The target is thioredoxin-1 from Inbricusvirus inbricus, a member of a family of small proteins known for thiol-disulfide exchange. The binding site spans its N-terminal helix, an exposed stretch of beta strand and the neighboring loops.

Target sequence: MTREEFDNAVAVGPKLMVRFTASWCGPCKVYGPVFDEVLDKHPEVNTLVIDADSNKELCASLGVRGLPTTMRFENGALYSTKVGSLTAGQLETILAG

The starting antibody Fv: VH: EVQLQQSGAELVRPGALVKLSCKASGFTYTRYYVHWVKQRPEQGLEWIGWILHGAGAYIYDPRFRGKASITADTSSNTAYLQLSSLTSEDAAVYYCATFNLFDPTSKDYWGQGTTLTVSA VL: DIQMTQSPSSLFASLGGKVTITCKASQDIRNRLAWFQHKPGKGPRLLIHYASILQPGIPSRFSGSGSGRDYSFSISNLEPEDIATYYCLQNYPPQTFGGGTKLEIK

Numbering runs sequentially along each chain, and binder residues are labeled VH or VL. In the starting model, CDR-H2 lies along target T47 to D51, while CDR-H1, CDR-H3 and the VL loops meet the helix from target E5 to V12. Every structure and binding effect here comes from a prediction model, so each is a plausible estimate rather than a measurement. Each round is compared with the parent sequence, the best design so far.

## Round 1: VH R31K and VL R32F

The pair VH R31K and VL R32F leaves predicted binding about the same. In CDR-H1, VH R31 forms a salt bridge with target E5, whereas lysine only grazes target S54. In CDR-L1, phenylalanine keeps the packing of VL R32 against target N8 but cannot make its hydrogen bond. Neither polar contact seems essential, although the two effects could offset each other. The parent sequence stays.

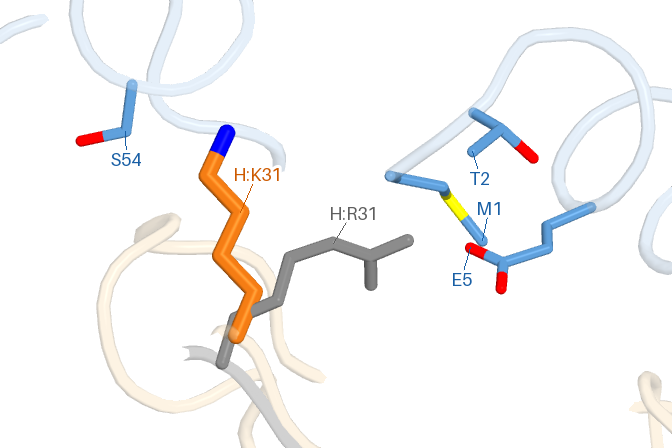
VH R31K near target E5 and S54, with the old side chain gray, the new one orange and target residues blue. These views use one predicted model apiece and draw its polar contacts as dashes; some don't hold up in repeat predictions, and the text doesn't count them.

## Round 2: VL R30F and VL P94Y

Together, VL R30F and VL P94Y are strongly disfavored by the calculation. VL R30 in CDR-L1 rests on target V12, and VL P94 in CDR-L3 rests on target N46. With both aromatic rings present, the model cannot place the binder reliably. Crowding or the loss of proline's rigidity could be responsible, but neither mutation can be singled out.

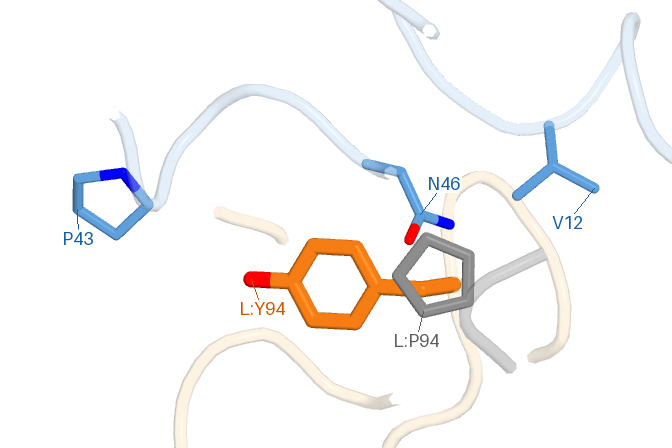
VL P94Y with target V12, P43 and N46.

## Round 3: VH L52V

VH L52V gives a poorer predicted binder. The CDR-H2 leucine lies against target M1, a natural hydrophobic partner, and the variant has no dependable pose. Valine is also hydrophobic, but it is shorter and branches closer to the backbone, so it may not reach the methionine.

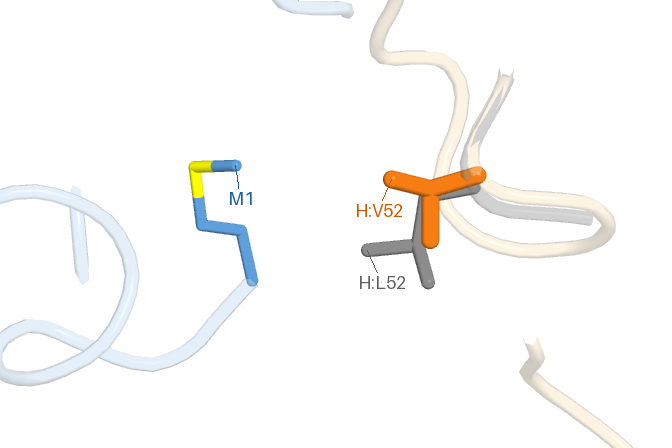
VH L52V beside target M1.

## Round 4: VL P93D

With VL P93D, the Fv is less likely to bind, by the model. This CDR-L3 proline contacts target A9, and the aspartate variant docks only uncertainly. A carboxylate is costly to remove from water, and a small nonpolar neighbor such as alanine would offer little compensation.

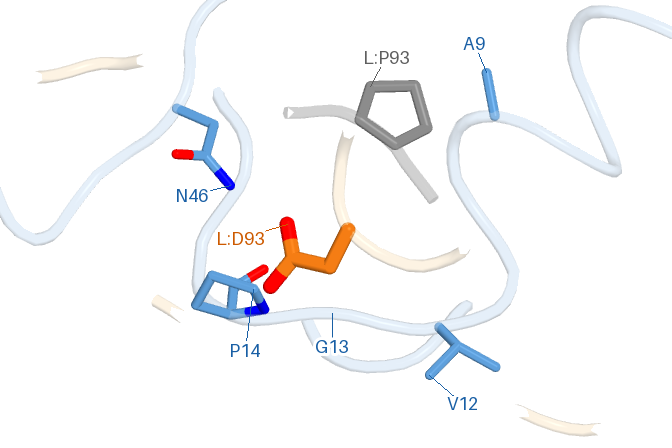
VL P93D laid onto the earlier pose, near target A9, V12 and N46.

## Round 5: VH A57L

VH A57L is computed to be highly unfavorable. The alanine sits against target I50, where CDR-H2 runs close to the target strand. The leucine variant yields no trustworthy arrangement, suggesting that the space suits a methyl group and that more bulk would push the backbones apart.

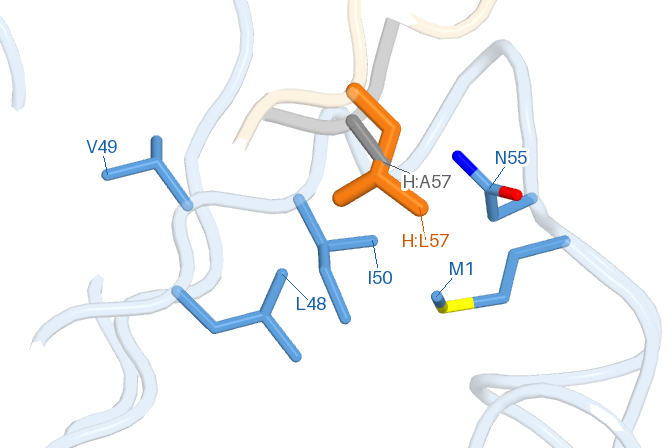
VH A57L laid onto the earlier pose, near target M1, I50 and N55.

## Round 6: VH Y58N

The calculation strongly disfavors VH Y58N. This CDR-H2 tyrosine both packs against target V49 and shares a backbone hydrogen bond with it. Asparagine could in principle make the same bond, yet the pose becomes uncertain. The ring's broad nonpolar surface probably helps hold the pairing together.

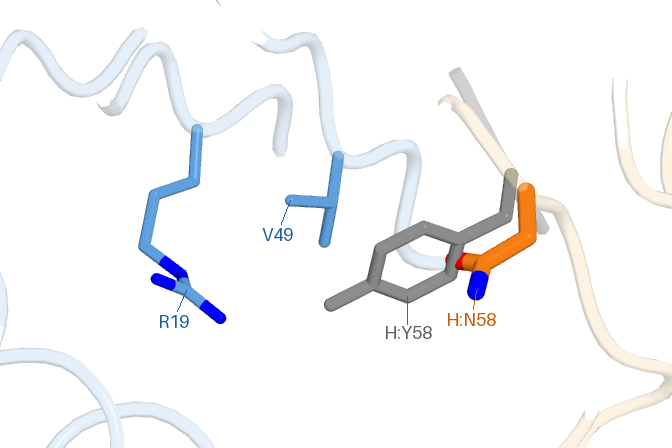
VH Y58N laid onto the earlier pose, with target R19 and V49.

## Round 7: VH I59P

VH I59P makes a much poorer predicted binder. The CDR-H2 isoleucine covers target T47 and L48, and with proline the model finds no convincing placement. Proline offers less reach and constrains the backbone, which may also disturb the strand pairing next door.

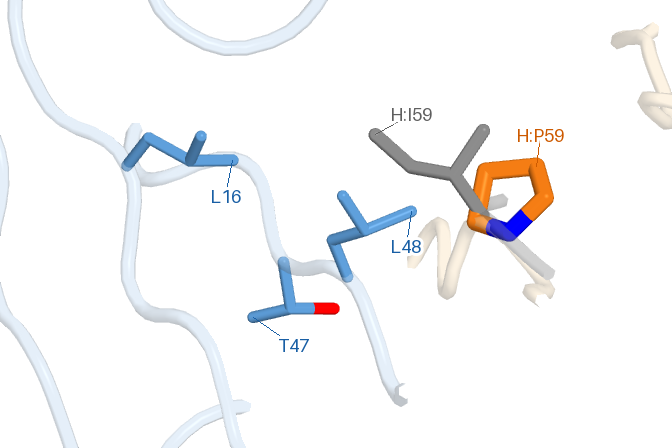
VH I59P with target L16, T47 and L48.

## Round 8: VH A55G

VH A55G is favored by the calculation. Both alanine and glycine at this CDR-H2 position hydrogen bond through their backbone to target N55, and framework residue VH P62 loses its contact with target N46. These contacts do not explain the gain, though glycine may let the turn bend with less strain. The mutation joins the parent sequence.

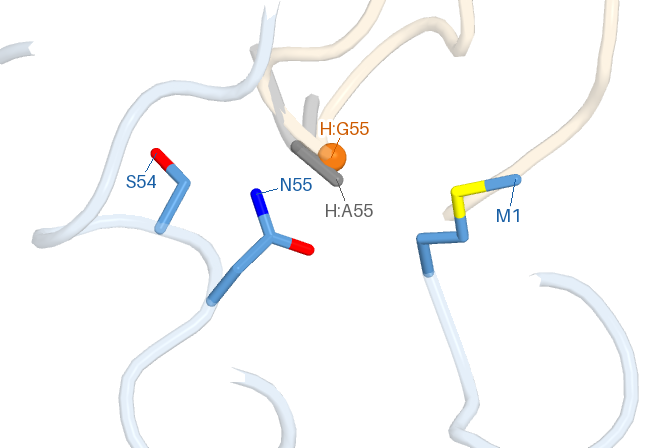
VH A55G near target M1, S54 and N55.

## Round 9: VH Y33R

Introducing VH Y33R leaves the Fv far less likely to bind, by the model. The CDR-H1 tyrosine lies against target E5 and hydrogen bonds to it. Arginine looks like a good partner for glutamate, but the variant cannot be positioned with confidence. Opposite charge apparently does not make up for the ring's shape.

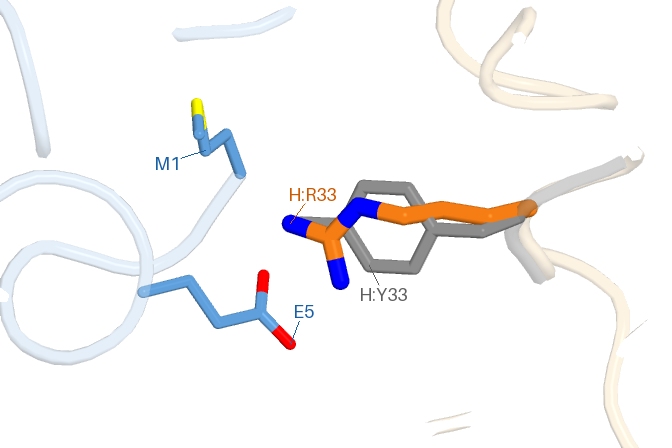
VH Y33R laid onto the earlier pose, with target M1 and E5.

## Round 10: VH Y33I

VH Y33I is computed to be very unfavorable. Isoleucine has neither the hydroxyl that bonds to target E5 nor the flat face that rests on it, and the docking is again unresolved. Hydrophobicity alone seems insufficient here.

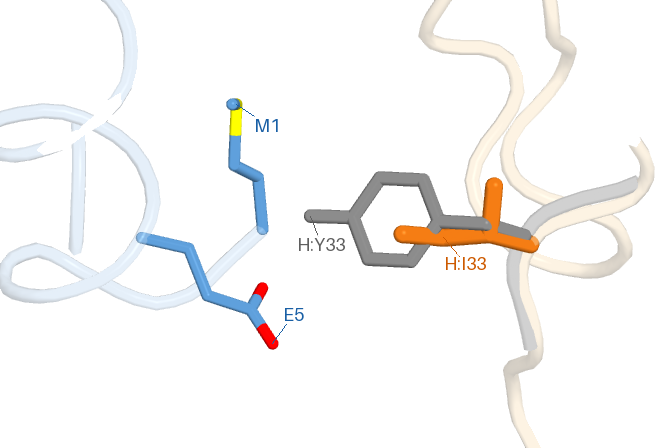
VH Y33I laid onto the earlier pose, with target M1 and E5.

## Round 11: VL P93L

VL P93L produces a much better predicted binder. Leucine keeps the contact with target A9 and adds a hydrogen bond from its backbone to target N46, while VL R32 gains packing on target N8. Replacing proline frees a backbone NH and relaxes the loop. Aspartate would do that too, so the benefit probably also depends on a nonpolar side chain. The parent sequence now carries VH A55G and VL P93L.

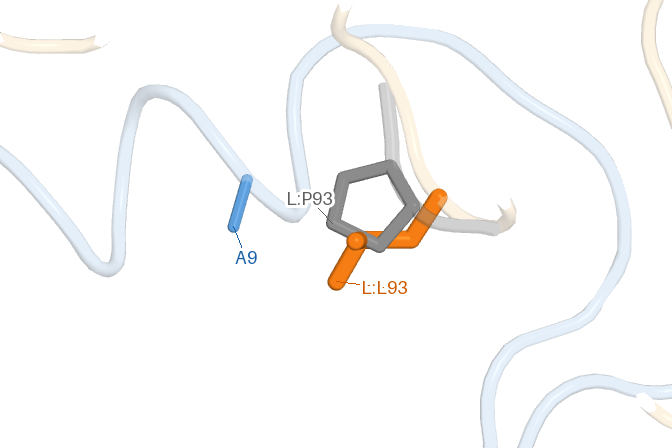
VL P93L beside target A9.

## Round 12: VH R31Q and VL R30L

The combination of VH R31Q and VL R30L is disfavored by the calculation. In the current parent, VH R31 hydrogen bonds to the backbone of target S54, and glutamine switches to the backbone of target M1. Leucine loses the contact that VL R30 makes with target V12, perhaps for lack of reach. Either change could account for the decline.

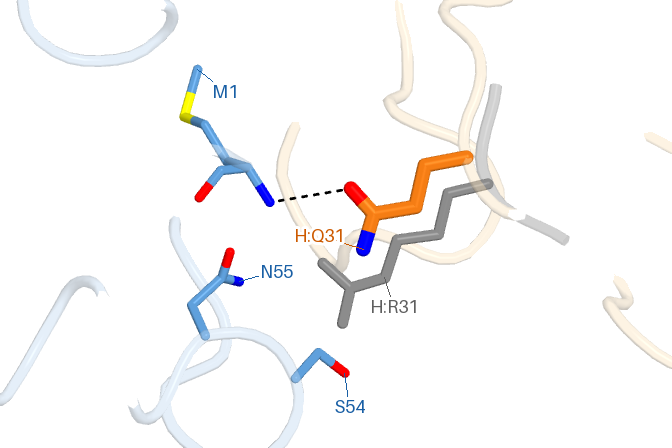
VH R31Q with target M1, S54 and N55.

## Round 13: VH Y33D

VH Y33D is a far poorer predicted binder than its parent. Aspartate gives up the tyrosine's hydrogen bond and packing with target E5 and finds no lasting partner. VL I2 picks up target V12, but VL L93 loses its bond to target N46. Repulsion from the glutamate may contribute, although what all three replacements at VH 33 share is the loss of the aromatic ring.

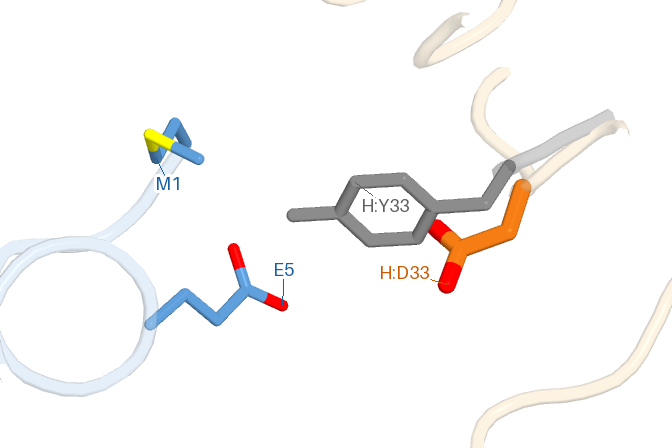
VH Y33D with target M1 and E5.

## Round 14: VL Y92W

The calculation is essentially neutral on VL Y92W. The CDR-L3 tyrosine packs on target A11 and V12, and tryptophan keeps these contacts while extending to target N8. There seems to be room for the larger ring, but touching more surface brings no clear predicted gain. The parent keeps its tyrosine.

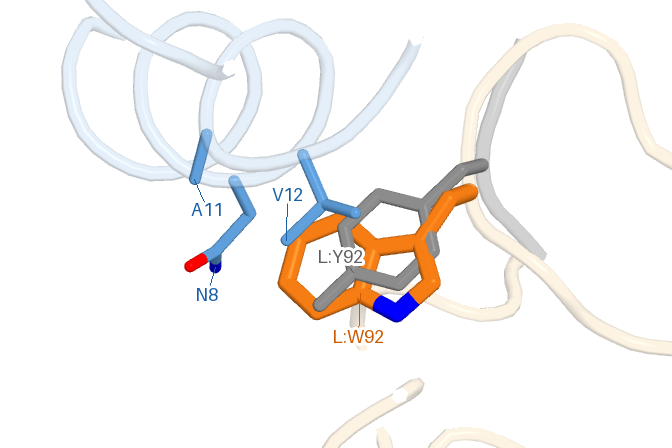
VL Y92W with target N8, A11 and V12.

## Round 15: VL R32N

By the model, VL R32N makes binding far less likely. The arginine rests on target N8 and hydrogen bonds to its backbone, while the shorter asparagine only brushes target V12. The pose shifts: VH Y33 leaves target E5, VH R31 trades target S54 for a salt bridge with E5, and VH G55 and VH A57 meet target M1. Since phenylalanine was tolerated as part of round 1, size may matter more than charge at VL 32.

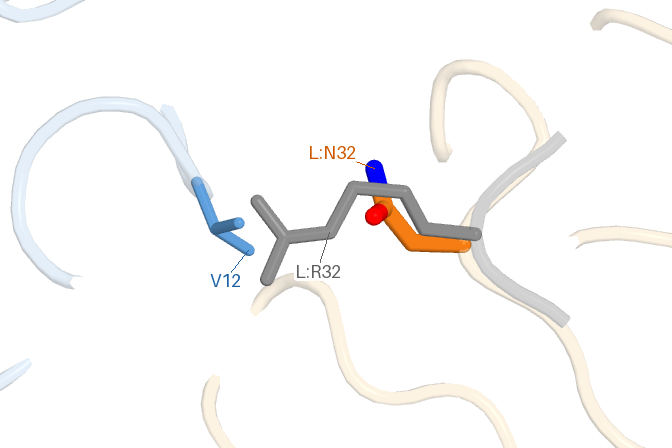
VL R32N near target V12, with the old binder laid onto the new pose.

## Round 16: VH Y29F and VL Y92M

VH Y29F with VL Y92M is computed to be highly favorable. Neither residue at VH 29, in CDR-H1, makes a consistent target contact, so any effect there is presumably indirect. The methionine keeps target V12 but releases A11. VH F102 in CDR-H3 and VL R32 also close in on target V12, and VH A57 gains target M1. Meanwhile, VH R31 loses its bond to target S54, and VH Y33 loses its hold on target E5.

Flexible methionine may allow closer packing around the valine, but the credit belongs to the pair, and both mutations enter the parent sequence. The result also hints that VH Y33 matters for supporting the binder's own loops, since its contact with target E5 can be spared.

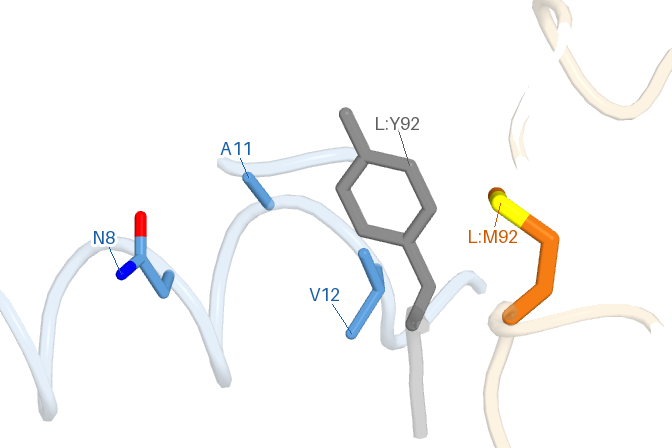
VL Y92M with target N8, A11 and V12.

## Round 17: VH Y58D

VH Y58D is heavily disfavored by the calculation. The tyrosine's packing and backbone bond with target V49 give way to an unreliable pose. As with asparagine, a short polar side chain probably cannot cover the valine as the ring does.

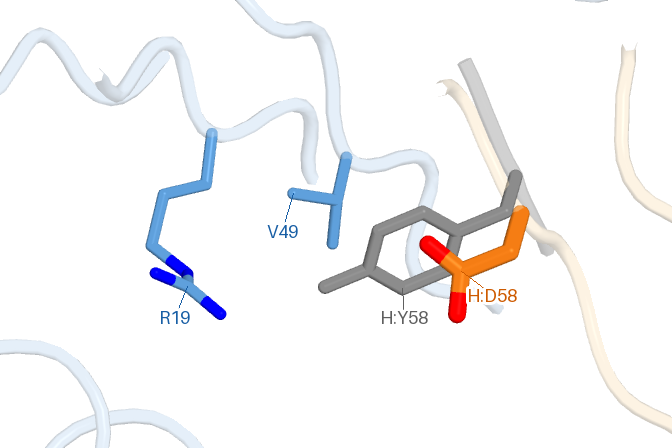
VH Y58D laid onto the earlier pose, with target R19 and V49.

## Round 18: VH I59A

VH I59A is computed to be unfavorable. Alanine only skims target T47 and L48, which isoleucine covers. VH A57, VH R65 and VH F102 also lose packing on target M1, L39 and V12, respectively. The bonds from VH R31 to target S54 and from VH Y33 to target E5 return, but do not compensate. Alongside the proline result, this suggests that VH 59 needs hydrophobic bulk.

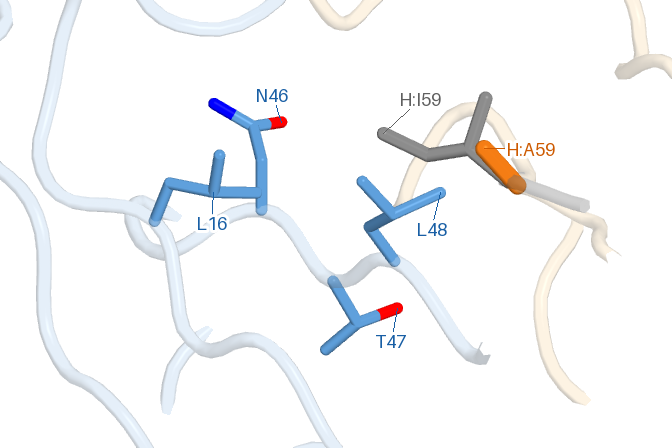
VH I59A with target L16, N46, T47 and L48.

## What the target asks of a binder

The best design comes from round 16 and carries VH Y29F, VH A55G, VL Y92M and VL P93L. It is a much better predicted binder than the start, with a confidently modeled interface.

Final sequence: VH: EVQLQQSGAELVRPGALVKLSCKASGFTFTRYYVHWVKQRPEQGLEWIGWILHGGGAYIYDPRFRGKASITADTSSNTAYLQLSSLTSEDAAVYYCATFNLFDPTSKDYWGQGTTLTVSA VL: DIQMTQSPSSLFASLGGKVTITCKASQDIRNRLAWFQHKPGKGPRLLIHYASILQPGIPSRFSGSGSGRDYSFSISNLEPEDIATYYCLQNMLPQTFGGGTKLEIK

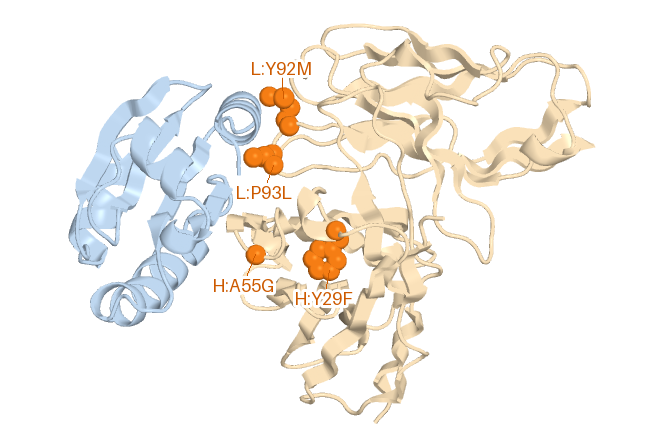
The whole final complex, with the target pale blue, the binder pale orange and side chains that differ from the start as orange spheres.

The predictions favor a CDR-H2 that pairs with the target strand, through backbone bonds from VH G56 to target D51 and from VH Y58 to target V49. Around this pairing they favor glycine at VH 55, a small residue at VH 57, a ring at VH 58 and full-sized aliphatic side chains at VH 52 and VH 59, facing target M1 and T47 to L48 respectively. Framework residue VH R65 adds bonds to the backbone of target L39 and V45, though it was never varied.

At the end of the helix, the predictions favor enclosing target V12 with VH F102, VL R32, VL M92 and VL L93, the last also bonding through its backbone to target V12 and N46. They favor keeping tyrosine at VH 33, although polar contacts with target E5 appear dispensable. The changes to avoid, by the model, are extra bulk at VH 57, proline or alanine at VH 59, and short polar side chains at VH 33, VH 58, VL 32 and VL 93.